# Substitutions in a minibinder against an archaeal THUMP domain-containing protein

The binder covers a patch of an archaeal THUMP domain-containing protein where a helix and nearby loops present hydrophobic side chains bordered by acidic ones. It is an 84-residue minibinder that meets this surface with its third and fourth helices.

Target sequence: MTVLLVTCPVGREGDASLELEWALGNAKVKRTKWRGVLIVFTPLEKAEALKRIIEFETSAIFKITPLDVLVKSDRDEIINIGFELAKTKIKEGDSFAVRCRKRGNKIKSSKDIEIELGGKIKEELNAVVNLSNPKWTVVIEILGTKTGIGILMQEEFIKKDIHF

Starting binder sequence: GDDDDDDDRYFTAERLEELARRIRRVQPSAKELARTMMKGADRLERASRSFRRRFFRSAHNIYGKELNPEAAEIFQEALREFRR

The two are predicted to dock like this:
């Protein structure tokens, strides 16, 4: 099961949902309480899902961010699970950055999460912080009571041109 | 010329739904595509011609290789109707 965070222009959630449903086939597209923000579930593997969306001539999608897991928006849970995921992918000497964005008020500080998780990865995995061009980005998307976490390479962040 | 004709039928949600049912009948393994076609038909009817044309071109690139010959012909009929 692949989970994607998808952004679209406000008011075009219906068009984006249609494009995603057809590109992915058996997919479930859910609107969030934040306009222009969708969560997508698909049985496709991540690489195939991204390939299909890239090849689809979309007109209503800004960005696609794959997520490895959805967890409760709890500071300690986010840091613990984020670290366990990082251990499976980030090797000694790899460069990384932690990027946390919050929507809603359940979590007090996205910056504190970036600092604490980043420090833990640096110290315990012997990885190297690189904020401008990391091999790995630890993405944390806090959406009210739920949070998505992904450990992604640069090519897995998809931006699409709306000006077709 | 440009006058409307009752026989000069273009894309409609009803037509897409009909084509989806035909695809499912001749290739039961394509039921997810057929469901997707039916689910999106109303929005596609209201979309601009250029949106539908790009949309179905992309869909053909993804699904064309998964369809048996009879289902592929039905899907090509949809593409021909929408590319005009």
């Amino acid at each position: 099961m692949t989970v994607l965070l998808v952004t679209c222009p406000v008011g075009r959630e219906g068009d984006a949902s249609l494009e995603l449903e057809w590109a992915l086939g058996n997919a479930k597209v859910k609107r969030t309480k934040w306009r222009g923000v969708l969560i997508v579930f698909t049985p496709l593997e991540k690489a195939e899902a991204l390939k299909r969306i890239i090849e689809f001539e979309t007109s209503a999608i800004f960005k696609i961010t794959p997520l490895d897991v959805l967890v409760k928006s709890d500071r300690d849970e986010i840091i613990n699970i984020g670290f366990e995921l990082a251990k499976t992918k980030i090797k000694e000497g790899d460069s990384f950055a932690v990027r946390c964005r919050k929507r809603g008020n359940k979590i007090k500080s996205s910056k504190d999460i970036e600092i604490e998780l980043g420090g833990k990865i640096k110290e315990e995995l012997n990885a190297v912080v690189n904020l401008s061009n990391p091999k790995w980005t630890v993405v944390i998307e806090i959406l009210g009571t739920k949070t998505g976490i992904g450990i992604l390479m640069q090519e897995e962040f998809i931006k699409k041109d709306i000006h077709f | 010329g440009d006058d409307d004709d009752d026989d000069d039928r273009y894309f409609t949600a009803e037509r897409l739904e009909e084509l989806a049912r035909r695809i499912r009948r001749v290739q039961p393994s394509a039921k997810e595509l057929a469901r997707t076609m039916m689910k999106g038909a109303d929005r596609l009817e209201r979309a601009s011609r250029s949106f539908r044309r790009r949309f179905f071109r992309s869909a053909h690139n993804i699904y064309g290789k998964e369809l048996n010959p009879e289902a592929a012909e039905i899907f090509q009929e949809a593409l021909r109707e929408f590319r005009r």

All structures and outcomes described here are model predictions, and none comes from an experiment.

At the start, binder helix 3 lies along target D15, L18, E21, W22 and N26. Helix 4 also contacts target L18 and W22 and extends to R52, F56 and E57. Each step modifies the working design, meaning the best binder so far.

## 1. N61K

N61K, in helix 4, is predicted to be beneficial. The asparagine has no steady contact with the target, whereas the longer, positively charged lysine forms a salt bridge with target E57. This pairing probably explains the gain, even though binder E66 loses its salt bridge with target R52. K61 enters the working design.

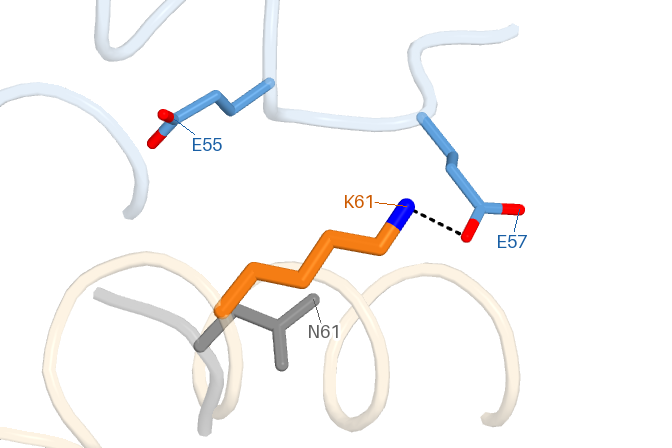
N61K is shown near target E55 and E57, with the old side chain gray, the new one orange and target residues blue. Each close-up shows one of several predicted models, with close polar atoms joined by dashes; some don't hold up in repeat predictions, and the text doesn't count them.

## 2. K39L, A59L and Y63A

Together, K39L in helix 3 and A59L and Y63A in helix 4 are predicted to be strongly deleterious. Beforehand, binder K39 pairs with target E21, A59 rests against target W22, and Y63 hydrogen-bonds to target R52 and the W22 backbone. The variant cannot be placed reliably on the target. Lost polar contacts or crowding by L59 could be responsible, but the effects cannot be separated.

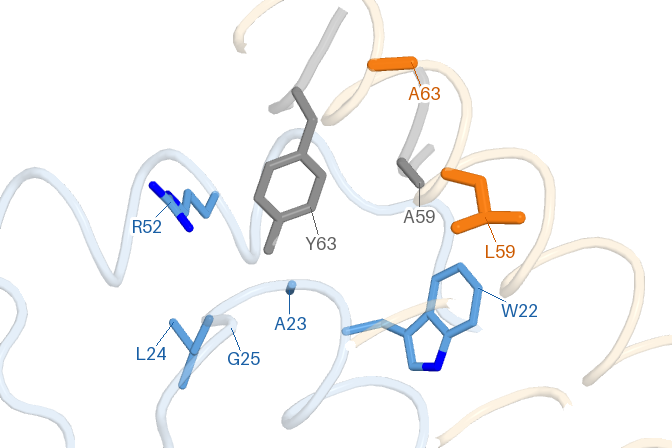
Y63A and A59L are overlaid on the earlier pose beside target W22, A23, L24, G25 and R52.

## 3. F55Y

The prediction for F55Y, in helix 4, is neutral. Phenylalanine touches target L18, E19, W22 and F56, while tyrosine retains only W22 and F56. Its added hydroxyl brings no evident advantage here, and the working design keeps F55.

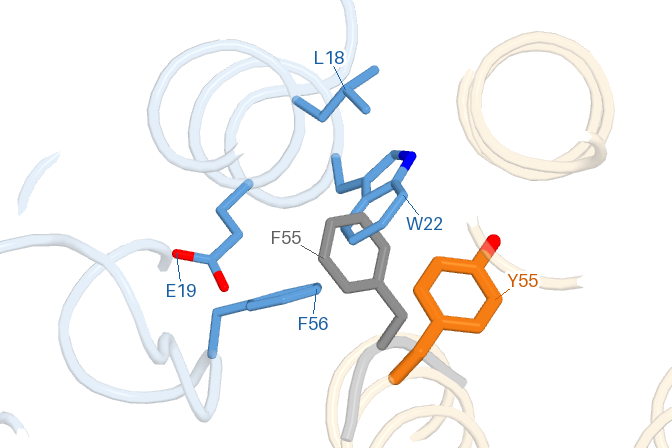
F55Y is shown with target L18, E19, W22 and F56.

## 4. T36V

In helix 3, T36V is predicted to be beneficial and is carried forward. Both residues lie against target W22 and make a backbone hydrogen bond to it. Valine replaces the threonine hydroxyl with a methyl group, which plausibly suits the tryptophan ring better at nearly the same size. Among other shifts, binder Y63 gains a hydrogen bond to the backbone of target A23.

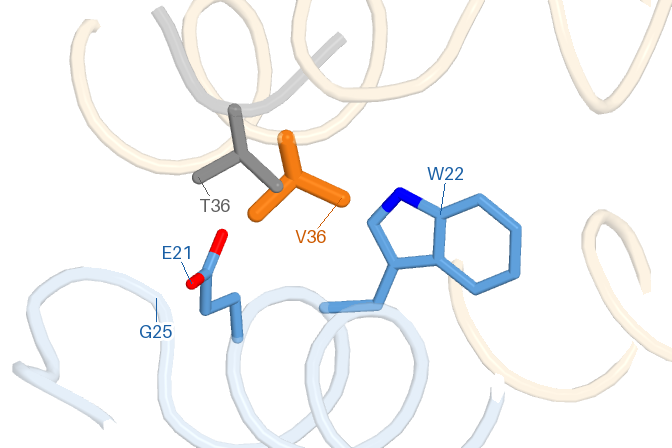
T36V appears beside target E21, W22 and G25.

## 5. G1S, F55Y and F82L

The combination of G1S, F55Y and F82L is predicted to be beneficial. Binder positions 1, in a loop, and 82, in helix 5, make no lasting target contact before or after. Binder F55 now touches only target W22 and F56, and tyrosine adds L18, E19 and a hydrogen bond to the E19 backbone.

These contacts may help, but F55Y alone is neutral in step 3, so the gain could depend on V36 or the accompanying substitutions. All three join the working design.

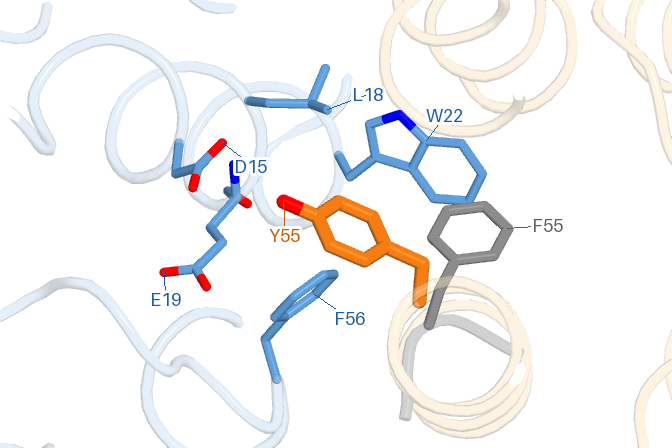
F55Y is drawn with target D15, L18, E19, W22 and F56.

## 6. H60L

H60L, in helix 4, is predicted to be strongly deleterious. Neither side chain steadily touches the target, and the only new contact is between binder L44 and target L18. The contacts do not explain the result.

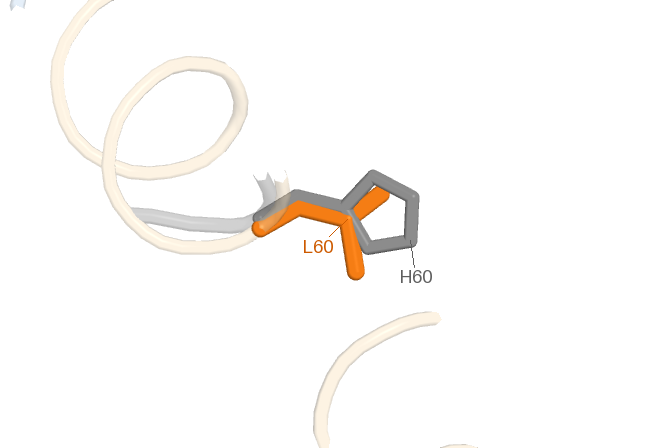
H60L is shown with no target residue close enough to draw.

## 7. Y55N, R57A and K61H

A deleterious effect is predicted for Y55N, R57A and K61H, all in helix 4. Binder N55 keeps target W22 and F56 but loses L18 and E19. The salt bridges from binder R57 and K61 to target E57 both disappear, and H61 touches target E55 instead. Reduced charge pairing fits step 1, although loss of the aromatic ring may also contribute.

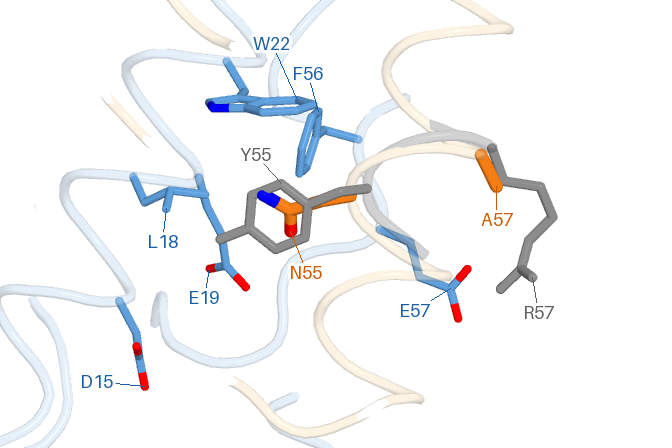
Y55N and R57A appear with target D15, L18, E19, W22, F56 and E57.

## 8. F51R

F51R, in helix 4, is predicted to be neutral and is not retained. Phenylalanine only grazes target D15, whereas arginine forms a salt bridge with it. Meanwhile, binder R54 loses its salt bridge with target E19 and its hydrogen bond to the target E57 backbone, so the gain and losses may cancel.

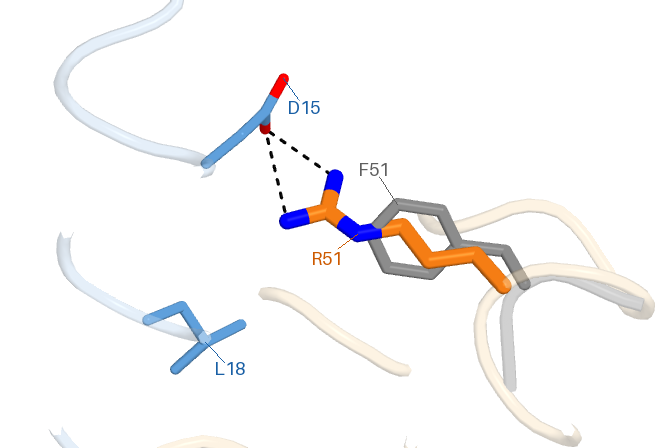
F51R is shown beside target D15 and L18.

## 9. Y55H

For Y55H, the predicted effect is neutral. Histidine preserves the packing against target L18, E19, W22 and F56 without the hydrogen bond to the E19 backbone, and binder R54 loses the same bonds as in step 8. With step 3, this suggests that a ring matters more here than the hydroxyl. Y55 stays in the working design.

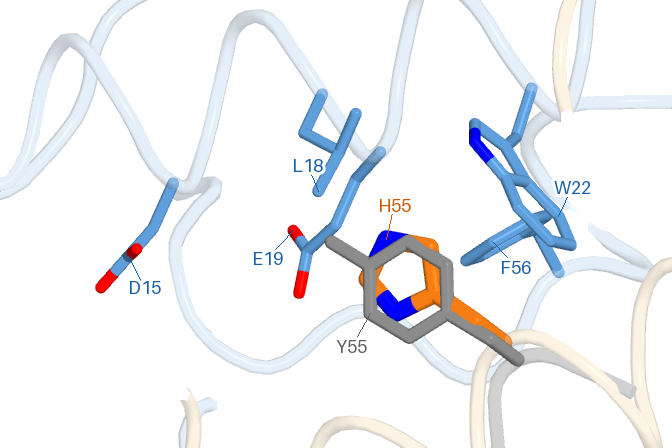
Y55H is drawn among target D15, L18, E19, W22 and F56.

## 10. E32I, R54K and A59G

Combining E32I in helix 3 with R54K and A59G in helix 4 is predicted to be strongly deleterious. In the working design, binder E32 lies against target G25 and N26, and A59 against target W22. Binder R54 pairs with target E19 and hydrogen-bonds to target S59 and the E57 backbone.

No dependable pose emerges for the variant. Lysine offers fewer hydrogen-bonding options than arginine, and glycine removes a methyl group and tends to destabilize helices, but no single cause is isolated.

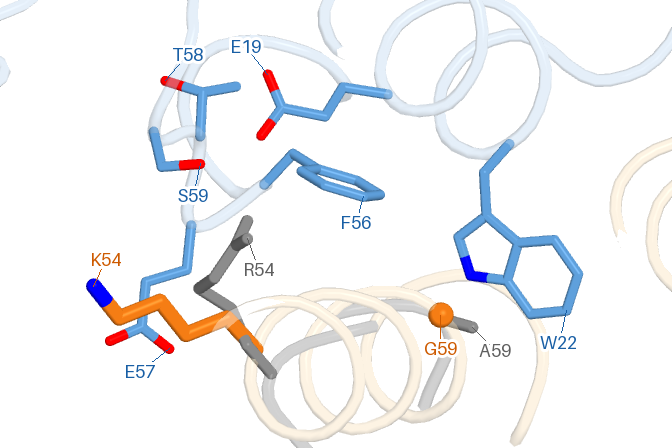
R54K and A59G appear with target E19, W22, F56, E57, T58 and S59.

## 11. R54H

On its own, R54H is predicted to be strongly deleterious. Histidine hydrogen-bonds to the backbone of target F56 and E57 but lacks arginine's links to target E19 and S59. Binder R57 also loses its salt bridge with target E57. A short, mostly uncharged side chain seems unable to span the target's acidic helix and adjacent loop.

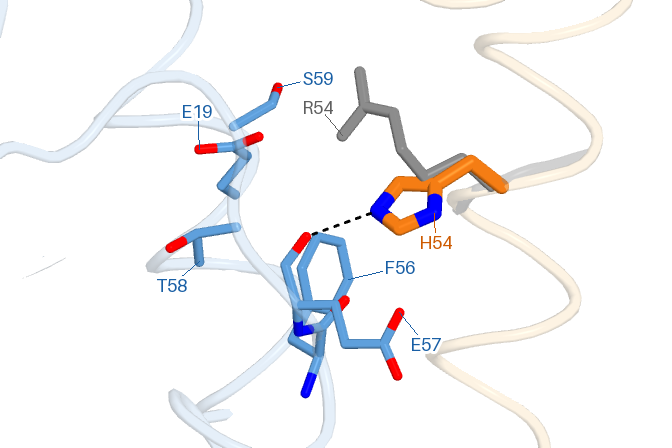
R54H is shown with target E19, F56, E57, T58 and S59.

## 12. R54Y

R54Y is also predicted to be strongly deleterious. The binder's placement becomes uncertain, so the tyrosine's contacts are unknown. It cannot replace the salt bridge with target E19, and both single substitutions here suggest a preference for arginine's combination of reach, charge and hydrogen-bond donors.

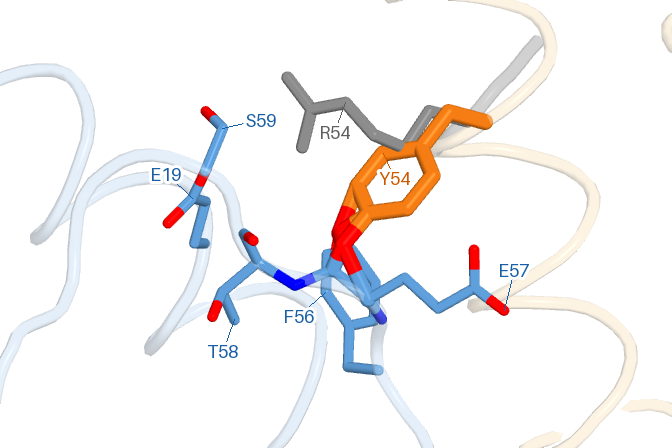
R54Y is drawn beside target E19, F56, E57, T58 and S59.

## 13. R35H, Y55F and Y63M

The prediction for R35H in helix 3 with Y55F and Y63M in helix 4 is strongly deleterious. Binder position 35 loses a marginal contact with target G25 and N26, while F55 keeps the ring's packing without the bond to target E19. Binder M63 rests against target W22 but cannot reproduce tyrosine's hydrogen bonds to the W22 and G25 backbone. Because position 55 tolerates other rings, Y63M is a plausible cause, though it is not tested alone.

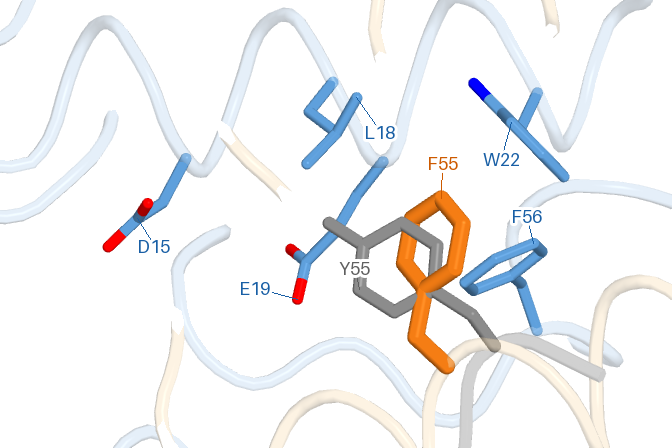
Y55F appears among target D15, L18, E19, W22 and F56.

## 14. V36M

V36M, in helix 3, is predicted to be strongly deleterious. Methionine keeps valine's contacts with target W22 and G25 but loses E21. Binder R54 also loses bonds to target E19 and E57, but this happens in neutral steps 8 and 9 too. The longer side chain may fit poorly in a space that accepts compact threonine and valine.

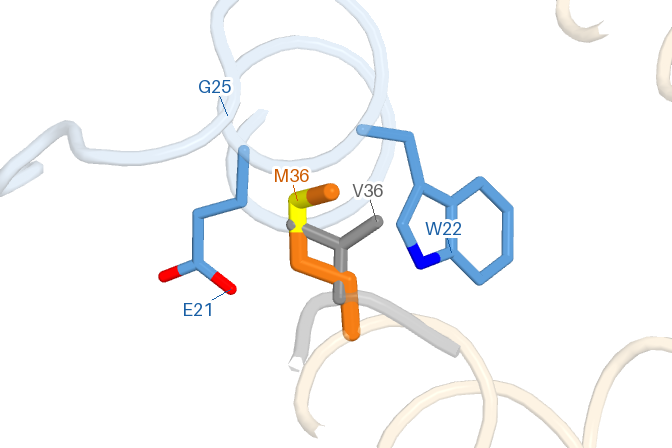
V36M is shown beside target E21, W22 and G25.

## 15. L44R

A strongly deleterious effect is predicted for L44R, in helix 3. Leucine contacts target W22, whereas arginine finds no steady partner. Binder M37 also leaves W22, and binder R43 switches its salt bridge from target D15 to E21. The added charge probably disrupts the hydrophobic cluster around the tryptophan.

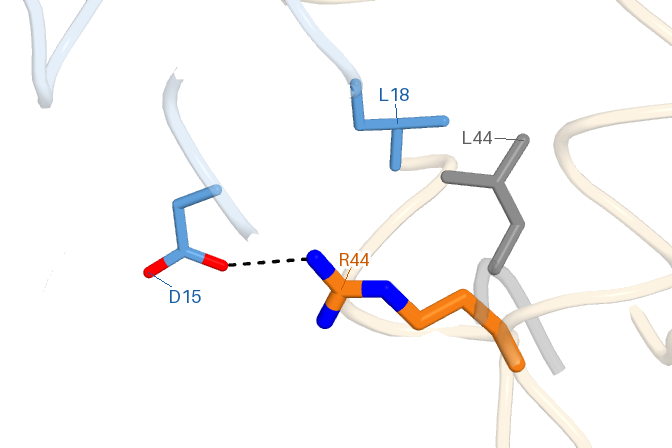
L44R is shown near target D15 and L18, with the old binder overlaid on the new pose.

## 16. I62V

In helix 4, I62V is predicted to be strongly deleterious. Isoleucine reaches target A23, R52 and F56, while valine, one carbon smaller, reaches only R52. Binder R54 also loses its links to target E19 and S59. Valine appears too small to fill this part of the interface.

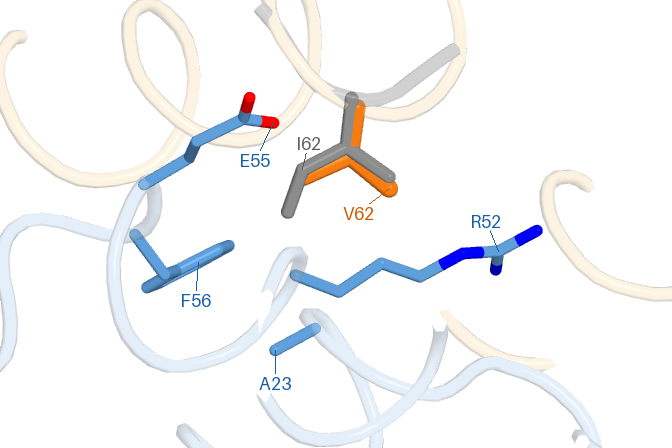
I62V is drawn with target A23, R52, E55 and F56.

## 17. K65M

K65M, in helix 4, is predicted to be strongly deleterious. Neither residue has a persistent target contact. Binder R54 loses bonds to target E19 and E57, but neutral variants share that loss, so the contacts leave this outcome unexplained.

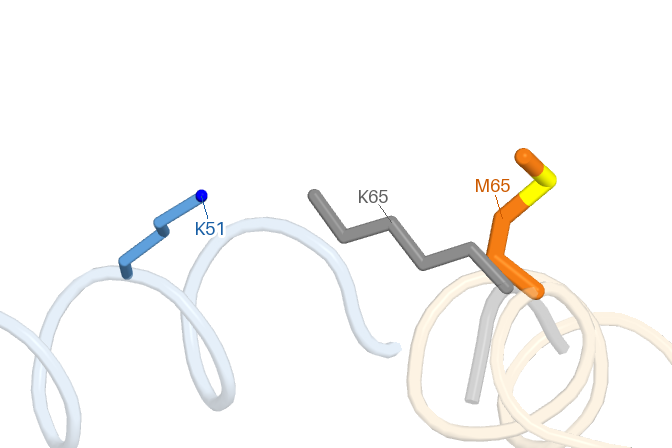
K65M appears near target K51.

## The final design

The best design overall is the working design from step 5, carrying G1S, T36V, F55Y, N61K and F82L. It is predicted to be far better than the start, and its interface is modelled with confidence.

Final binder sequence: SDDDDDDDRYFTAERLEELARRIRRVQPSAKELARVMMKGADRLERASRSFRRRYFRSAHKIYGKELNPEAAEIFQEALRELRR

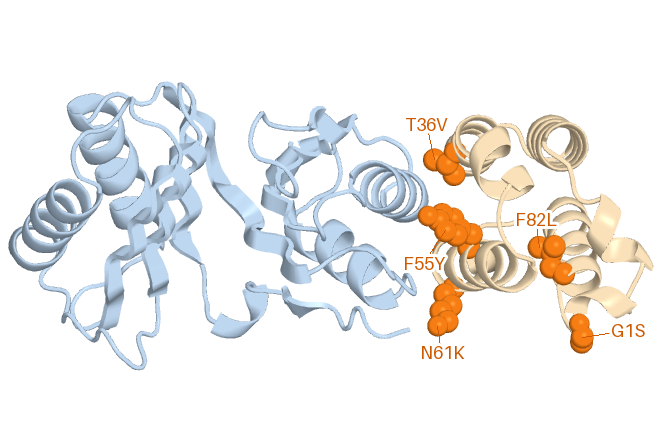
The final complex shows the target in pale blue, the binder in pale orange and side chains that differ from the start as orange spheres.

## What this target wants from a binder

The predictions favor close hydrophobic packing around target W22, supplied by binder V36, M37, L44, Y55, F56 and A59. They prefer compact valine at position 36, leucine at 44 and an aromatic ring at 55. Nearby, binder I62 fills the space by target A23 and F56, and binder Y63 hydrogen-bonds to the target backbone.

Along the acidic border, they favor well-placed positive side chains, especially binder R54 between target E19 and the loop, and K61 alongside R57 at target E57. An extra salt bridge does not guarantee a gain, as F51R shows.

The predictions argue against methionine at binder position 36, arginine at 44, rings at 54 and a shorter side chain at 62. They also disfavor the hydrophobic substitutions H60L and K65M, so a position without steady target contact is not necessarily free to change.